A glutamate stands out on one helix of the target, with a lysine beside it and a phenylalanine and a leucine about a turn away, so that charged and nonpolar surfaces meet. The target is AdaA, a bifunctional transcriptional activator and DNA repair enzyme from Paenibacillaceae, and the design is a 63-residue minibinder with two helices. Every structure and binding effect described here is predicted by computation, not measured.

Target sequence: MDTELFDKVYESIVNRQPTYDGIYYTGVKTTKIVCRPSCRARTPKRENITLYPNLKSAIRDGFRPCKRCKPETPGTLNPDAMLAAQVDAIISANYTSALTLSSLADQLAISPYHLQRTYKRVTDRTPIERLHQVRLKEAKFLLADRKLTISGIALSVGYKHASHFAVWFREQTGLSPTAYRAAIQSNAESRTD

Starting binder: MEKLKEIVRELIPKVLILMEKIEKAKEKAGKKGNFEKYFRLRKIHKIAANTYIFLNKIYIKLQ

The predicted pose of the binder on its target:
Amino acid sequence: MDTELFDKVYESIVNRQPTYDGIYYTGVKTTKIVCRPSCRARTPKRENITLYPNLKSAIRDGFRPCKRCKPETPGTLNPDAMLAAQVDAIISANYTSALTLSSLADQLAISPYHLQRTYKRVTDRTPIERLHQVRLKEAKFLLADRKLTISGIALSVGYKHASHFAVWFREQTGLSPTAYRAAIQSNAESRTD
Amino acid sequence: MEKLKEIVRELIPKVLILMEKIEKAKEKAGKKGNFEKYFRLRKIHKIAANTYIFLNKIYIKLQ
Repeated sequence: MDTELFDKVYESIVNRQPTYDGIYYTGVKTTKIVCRPSCRARTPKRENITLYPNLKSAIRDGFRPCKRCKPETPGTLNPDAMLAAQVDAIISANYTSALTLSSLADQLAISPYHLQRTYKRVTDRTPIERLHQVRLKEAKFLLADRKLTISGIALSVGYKHASHFAVWFREQTGLSPTAYRAAIQSNAESRTD
Repeated sequence: MEKLKEIVRELIPKVLILMEKIEKAKEKAGKKGNFEKYFRLRKIHKIAANTYIFLNKIYIKLQ
């Protein structure tokens, strides 16, 4: 495993993130226990872990499954973590176009109810809240570029009409897009001075 | 079949790392005001995200 991939999986272990659950397994050398990356029982030091691409390999090397996170149990966050990661990838690829709970669920061949409940359990947010977060982050970055029109920014974050974007942006930030742009400009001039 | 599944399983997390690196580079470009680079990296990030989606579809079909 290359160093960058190891570092990324280790960061998810420290932060209890389910990103790599079912993809990698954490062999803790000091205890000879194998955990899922999101295991809450401990935060091993990076020099004390071996990452395995499957549970059988860890067991073959003499690690036993953790009794707290139960990485051997079917359904131990593997399907739910995969679902959440797939939702995030779909949002990342498609946030500039119309994206609804129903269209997400259709792409994943599950009901909208199941999708929303599972995603919220894993990520503590709904898929639509995540979409708004992604669009808002993008809009804030684009507003810093004075060459871009408000209507151009609206289109590039998935709004057909600048007026709808402005209402939504004010709901999210408390400021119109124009006022937000002015505030960024005022801050930048103060900081340079 | 097992070998094919292992190959795809190894690729999935590498694409996740690639997506994160592209996102960080895109954010850096945006903070520096280099929006030409920002939009180029946004397109690359979208391609990487679609690659992740397709790898997961392949993995599911190999089950």

Each trial changes the binder and is compared with the reference, meaning the best design so far. Changes are carried forward only when the trial is superior by the score.

## Trial 1: p.Met19Glu

Binder Met19, on the first helix, has no stable contact with the target. With glutamate there, computed binding goes down. Glu19 only grazes target Ser92, and binder Glu23 loses its salt bridge to target Lys137, although binder Arg9 gains a hydrogen bond to the target backbone. A charge with no partner may be costly this close to the interface.

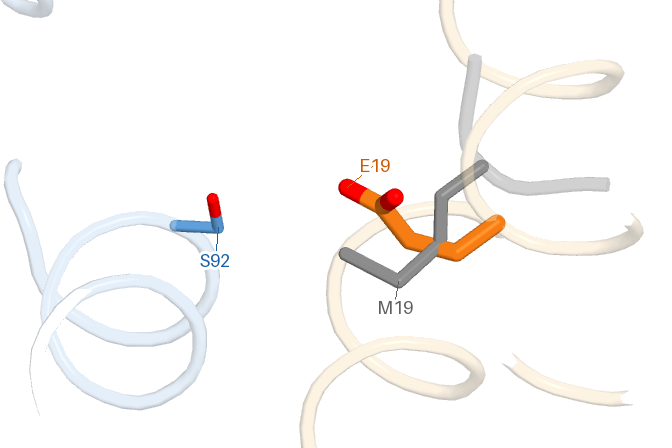
The p.Met19Glu change near target Ser92, with the old side chain gray, the new one orange and the target blue. Only one of the repeated predictions is pictured each time, with dashes for its possible hydrogen bonds; the text counts only contacts that most of the models share.

## Trial 2: p.Glu20Asp + p.Phe35Ile

Binder Glu20 forms a salt bridge with target Lys8, while Phe35 rests against target Ala144 and Asp145. The pair is predicted to be harmless but brings no gain, so the reference stands. Asp20 loses the salt bridge, and Ile35 lies against target Phe141 and Asp145. The bridge seems dispensable, and another nonpolar side chain can apparently replace the ring.

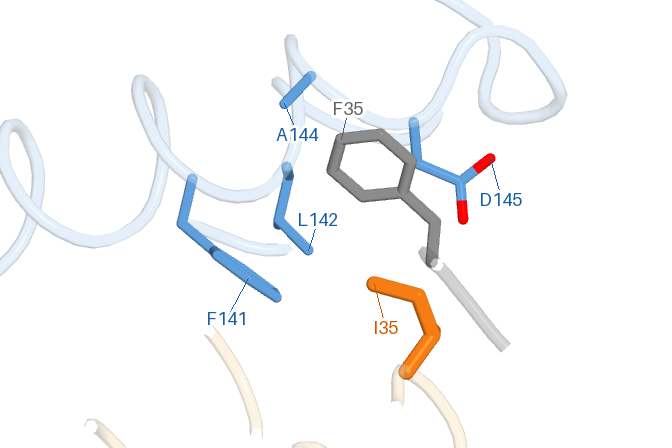
The p.Phe35Ile change with target Phe141, Leu142, Ala144 and Asp145.

## Trial 3: p.Asn50Gln + p.Ile53Glu

On the binder's second helix, Asn50 brushes target Ala93 and Ile53 covers target Ala89 and Ile90. The variant is predicted to bind far worse. It cannot be placed reliably on the target, so its contacts are unknown. Forcing a carboxylate onto a nonpolar patch is the likelier cause, though neither change is tested alone.

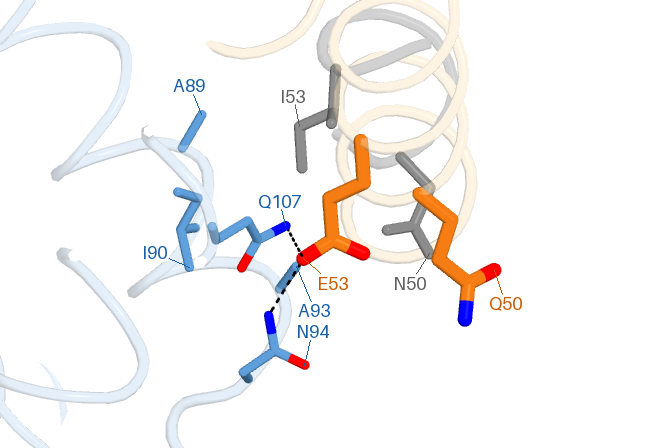
The p.Asn50Gln + p.Ile53Glu changes with target Ala89, Ile90 and Ala93.

## Trial 4: p.Phe39Trp

Binder Phe39 sits against target Leu142 and Leu148. The predicted effect of tryptophan is positive, and this design becomes the reference. Trp39 keeps only Leu142, but the whole binder shifts, bringing its Leu16 onto target Ile23 and its Arg42 onto target Tyr95. The larger ring may help mainly by reseating the binder.

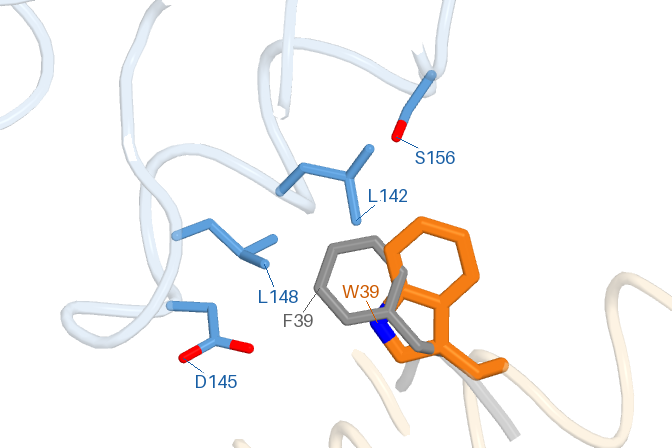
The p.Phe39Trp change with target Leu142, Asp145, Leu148 and Ser156.

## Trial 5: p.Pro13Ala + p.Glu20Asp

Binder Pro13 touches target Ile23, and Glu20 now only skims target Leu5 and Tyr20. This combination is inferior by the score. Ala13 reaches target Ile23 and Tyr24, and Asp20 pairs with target Lys8, yet binder Leu16, Met19 and Ala49 each lose some packing. Those scattered losses may outweigh the local gains.

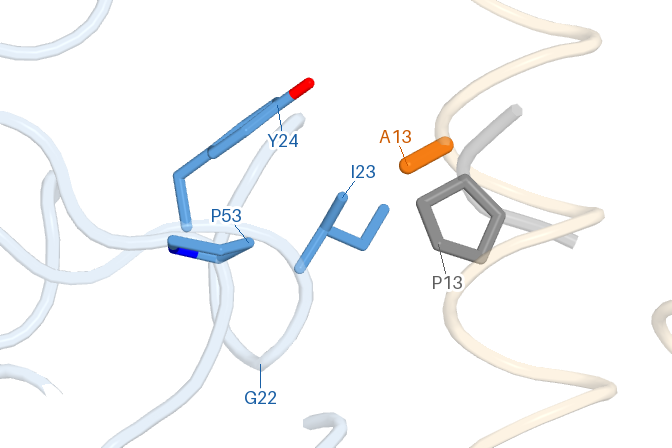
The p.Pro13Ala change with target Gly22, Ile23 and Tyr24.

## Trial 6: p.Glu23Asp + p.Lys26Asn

Binder Glu23 and Lys26 form salt bridges with target Lys137 and Glu138, respectively. Computed binding goes down sharply. Neither new residue holds a lasting contact, and binder Glu27 also lets go of Lys137. Shortening one side chain and neutralizing the other probably unravels the charge network around this target helix.

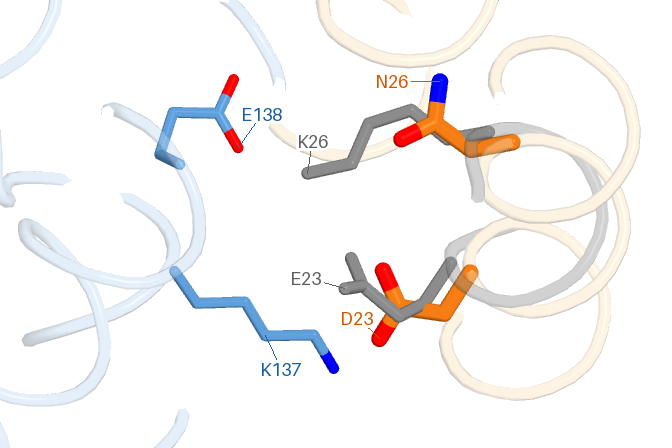
The p.Glu23Asp + p.Lys26Asn changes with target Lys137 and Glu138.

## Trial 7: p.Phe35Lys + p.Asn50Trp

Binder Phe35 lies on target Ala144 and Asp145, and Asn50 just reaches target Ala93. Together the changes are predicted to be harmful. Lys35 gains a salt bridge to Asp145 and Trp50 covers target Ala93 and Asn94, but binder Arg42 stops packing against target Ser156. An exposed ion pair may be a poor exchange for nonpolar contact, though the tryptophan could also be responsible.

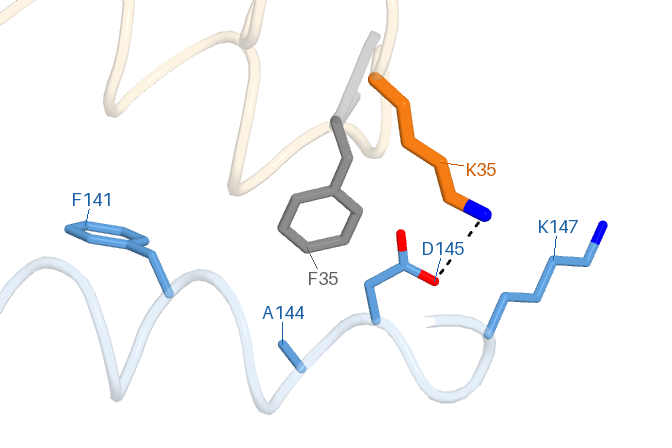
The p.Phe35Lys change with target Phe141, Ala144, Asp145 and Lys147.

## Trial 8: p.Glu27Asp + p.Asn56Ser

Binder Glu27 pairs with target Lys137, leans on target Phe141 and lies near the like charge of target Glu4. Binder Asn56 touches target Gln86. The variant is predicted to bind better, and both changes join Trp39 in the reference. Asp27 keeps Lys137 and Phe141 and is clear of Glu4, though now near target Glu138, while Ser56 adds a hydrogen bond to Gln86. Either shorter side chain could account for the gain.

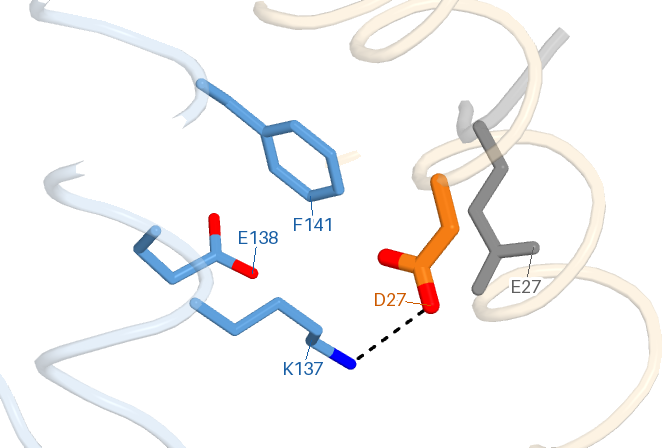
The p.Glu27Asp change with target Lys137, Glu138 and Phe141.

## Trial 9: p.Lys46Met

Binder Lys46 rests on target Ala93. Methionine leaves computed binding about level and is not kept. Met46 touches both Ala93 and target Tyr95, and binder Arg9 reaches target Gly75. The lysine's charge appears unnecessary, perhaps because its hydrocarbon stem provides the contact.

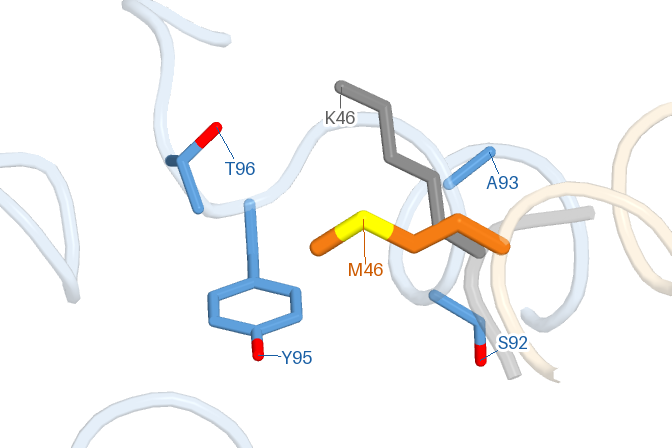
The p.Lys46Met change with target Ser92, Ala93, Tyr95 and Thr96.

## Trial 10: p.Arg42Tyr + p.Tyr59Lys

Binder Arg42 forms a salt bridge with target Glu138 and hydrogen bonds with target Tyr95 and the backbone of target Ser156. Binder Tyr59 lies on target Leu77 and Met82 and hydrogen bonds to the Leu77 backbone. The predicted effect is strongly negative. Tyr42 retains only Tyr95, Lys59 finds no stable partner, and binder Ser56 loses its hydrogen bond. Two separate anchors are probably weakened at once.

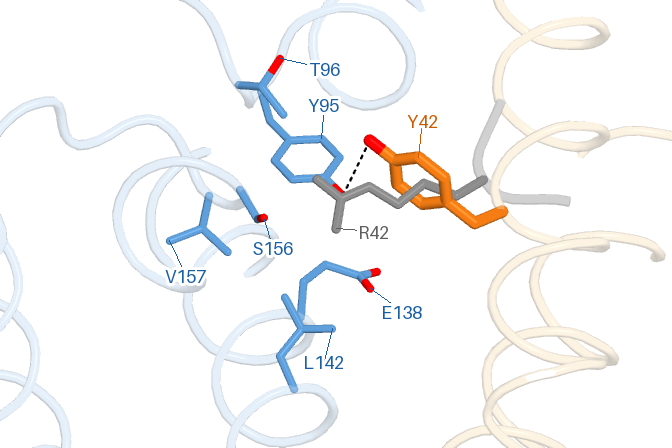
The p.Arg42Tyr change with target Tyr95, Glu138 and Ser156.

## Trial 11: p.Arg42Phe

Here binder Arg42, which links target Tyr95, Glu138 and Ser156, changes alone. The design is predicted to bind worse. Phe42 still lies against Tyr95 but cannot supply the salt bridge or hydrogen bonds. This suggests that arginine's charged, hydrogen-donating tip matters beyond its bulk.

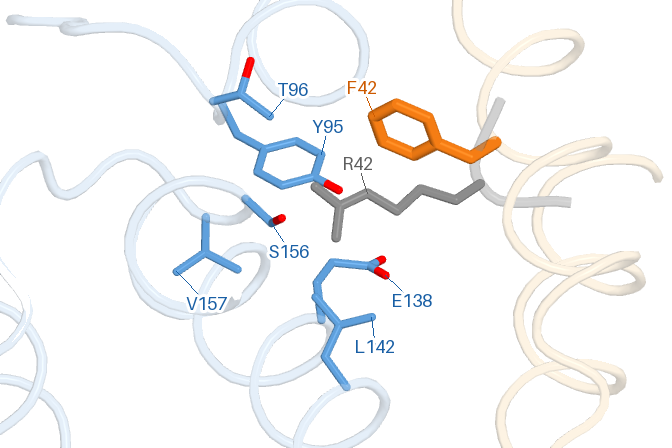
The p.Arg42Phe change with target Tyr95, Glu138 and Ser156.

## Trial 12: p.Pro13Ile + p.Leu16His

Binder Pro13 contacts target Ile23, while Leu16 has no consistent partner in the current reference. The predicted effect is neutral, and neither change is retained. Ile13 touches target Pro74 instead, and His16 remains unengaged. This stretch of the first helix seems to allow some variety.

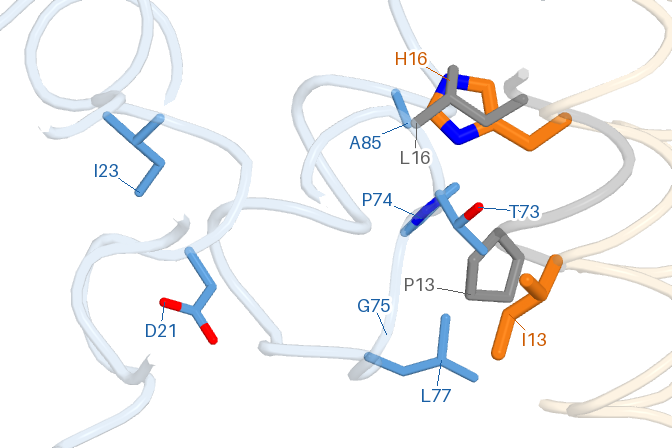
The p.Pro13Ile + p.Leu16His changes with target Ile23, Pro74 and Leu77.

## Trial 13: p.Asp27Asn + p.Arg42Asp

Among their other contacts, binder Asp27 pairs with target Lys137 and Arg42 with target Glu138. The variant is far inferior by the score. Asn27 keeps target Phe141 but trades its salt bridge for a hydrogen bond. Asp42 loses the arginine's contacts and puts a negative charge near Glu138. Repulsion in place of attraction plausibly explains much of the drop, though the two effects are not separated.

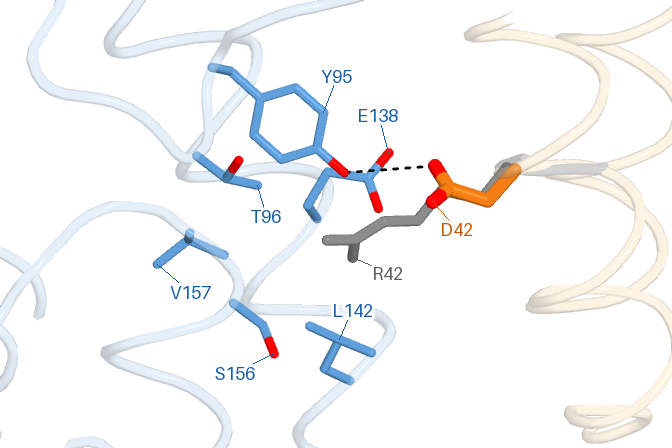
The p.Arg42Asp change with target Tyr95, Glu138 and Ser156.

## Trial 14: p.Glu23Tyr + p.Ser56Asp

Binder Glu23 makes a salt bridge to target Lys137, and Ser56 a hydrogen bond to target Gln86. Computed binding falls steeply. No trustworthy arrangement of the complex emerges, so contacts cannot explain the result. Removing the acid at position 23, adding one at position 56, or both could be responsible.

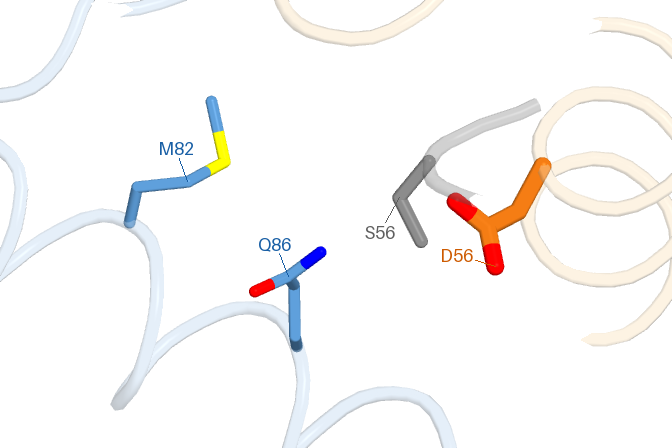
The p.Ser56Asp change with target Met82 and Gln86.

## Trial 15: p.Phe35Asn + p.Gln63Lys

Binder Phe35 covers target Ala144 and Asp145, while the terminal Gln63 makes glancing contact with target Thr76. These changes are predicted to be very harmful. Asn35 hydrogen bonds to Asp145 but loses the packing, Lys63 has no settled contact, and binder Asp27 no longer packs against target Lys137. With trials 2 and 7, this suggests that position 35 prefers a nonpolar side chain, although it has never changed alone.

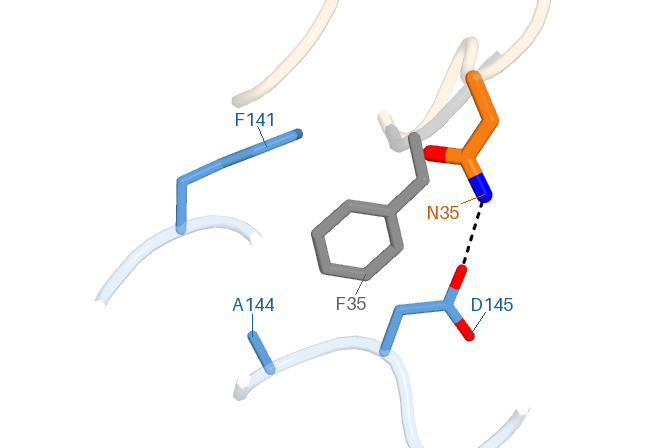
The p.Phe35Asn change with target Phe141, Ala144 and Asp145.

## Trial 16: p.Ile17Ala + p.Tyr38Gln

Binder Ile17 sits against target Leu5 and Tyr24. Binder Tyr38 nestles among target Glu138, Phe141 and Leu142, with a hydrogen bond to the glutamate. The design is predicted to bind much worse. Ala17 no longer holds the target, and Gln38 keeps only Phe141. Loss of nonpolar contact on both binder helices is the likely reason.

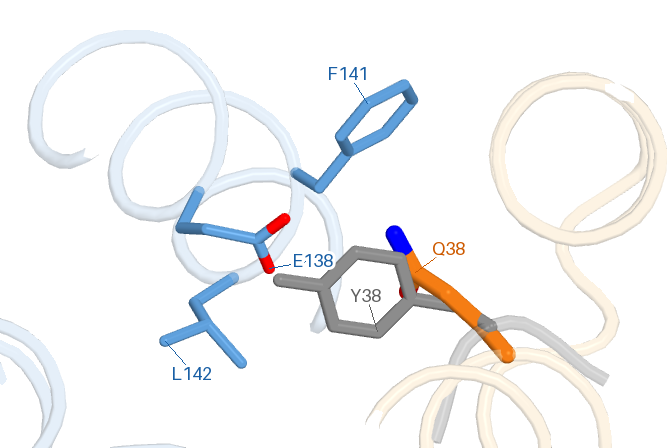
The p.Tyr38Gln change with target Glu138, Phe141 and Leu142.

## Trial 17: p.Glu20Leu + p.His45Asp

Binder Glu20 now hydrogen bonds to target Tyr20, and His45 lightly touches target Ser92. Computed binding is about unchanged, so the reference stays. Leu20 has no regular partner, and Asp45 remains at the fringe of Ser92. Binder Lys26 loses its salt bridge to target Glu138 while binder Glu23 gains one to target Arg130, which may balance out.

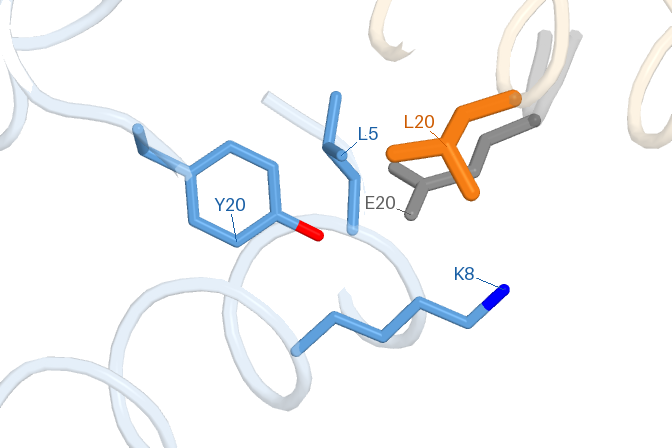
The p.Glu20Leu change with target Leu5, Lys8 and Tyr20.

## Trial 18: p.Tyr38Phe

This change removes the hydroxyl through which binder Tyr38 hydrogen bonds to target Glu138. It is predicted to be harmless, but offers no advantage and is not adopted. Phe38 preserves the packing against target Glu138, Phe141 and Leu142, implying that the ring matters more than the hydrogen bond.

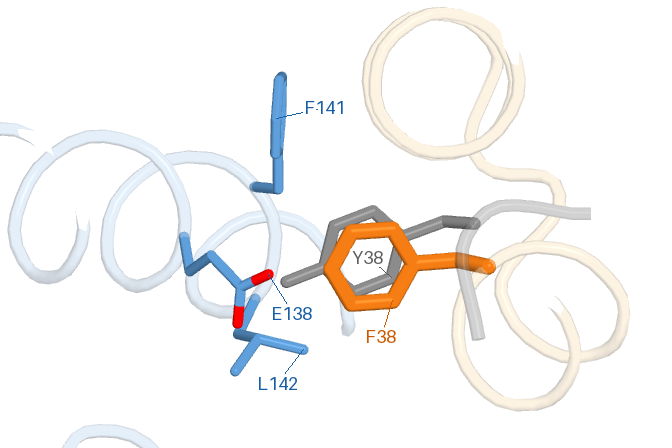
The p.Tyr38Phe change with target Glu138, Phe141 and Leu142.

## What this target wants

The best design is the reference from trial 8, carrying p.Glu27Asp + p.Phe39Trp + p.Asn56Ser. It is predicted to bind far better than the starting binder, and its interface is modelled with confidence.

Final binder: MEKLKEIVRELIPKVLILMEKIEKAKDKAGKKGNFEKYWRLRKIHKIAANTYIFLSKIYIKLQ

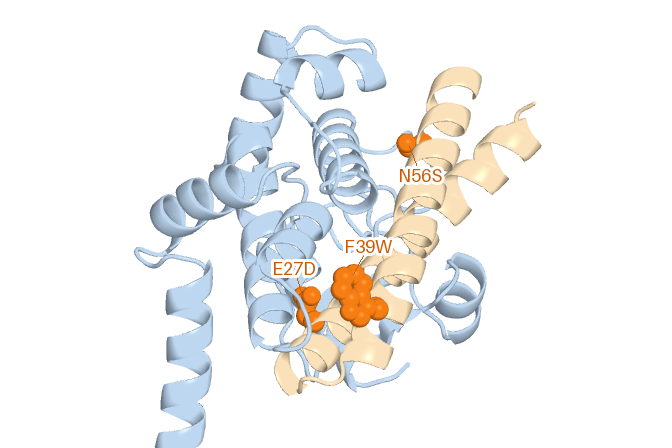
The whole final complex, with the target pale blue, the binder pale orange and the side chains of p.Glu27Asp + p.Phe39Trp + p.Asn56Ser as orange spheres.

The predictions favor a binder that matches both the charges and the nonpolar surface around target Glu138. That means arginine at binder position 42, linking the glutamate to target Tyr95 and Ser156, and acids facing target Lys137, as binder Glu23 and Asp27 do. Along the target stretch from Phe141 to Asp145, they favor an aromatic ring at binder position 38, tryptophan over phenylalanine at 39, and a nonpolar residue at 35.

Farther along the interface, the favored design has Ile17 on target Leu5 and Tyr24, Ile53 on target Ala89 and Ile90, a small neutral Ser56 at target Gln86, and Tyr59 on target Leu77 and Met82. These preferences, like those at binder positions 23, 27 and 35, come from paired changes and are less certain. Binder positions 16, 20, 45 and 46 appear more forgiving.

The predictions argue against replacing binder Arg42, stripping away the partners of target Lys137, placing acids at binder positions 19, 42, 53 or 56, and trading nonpolar packing for polar contacts. A new salt bridge or hydrogen bond does not by itself raise computed binding, so each should be weighed against what the rest of the interface loses.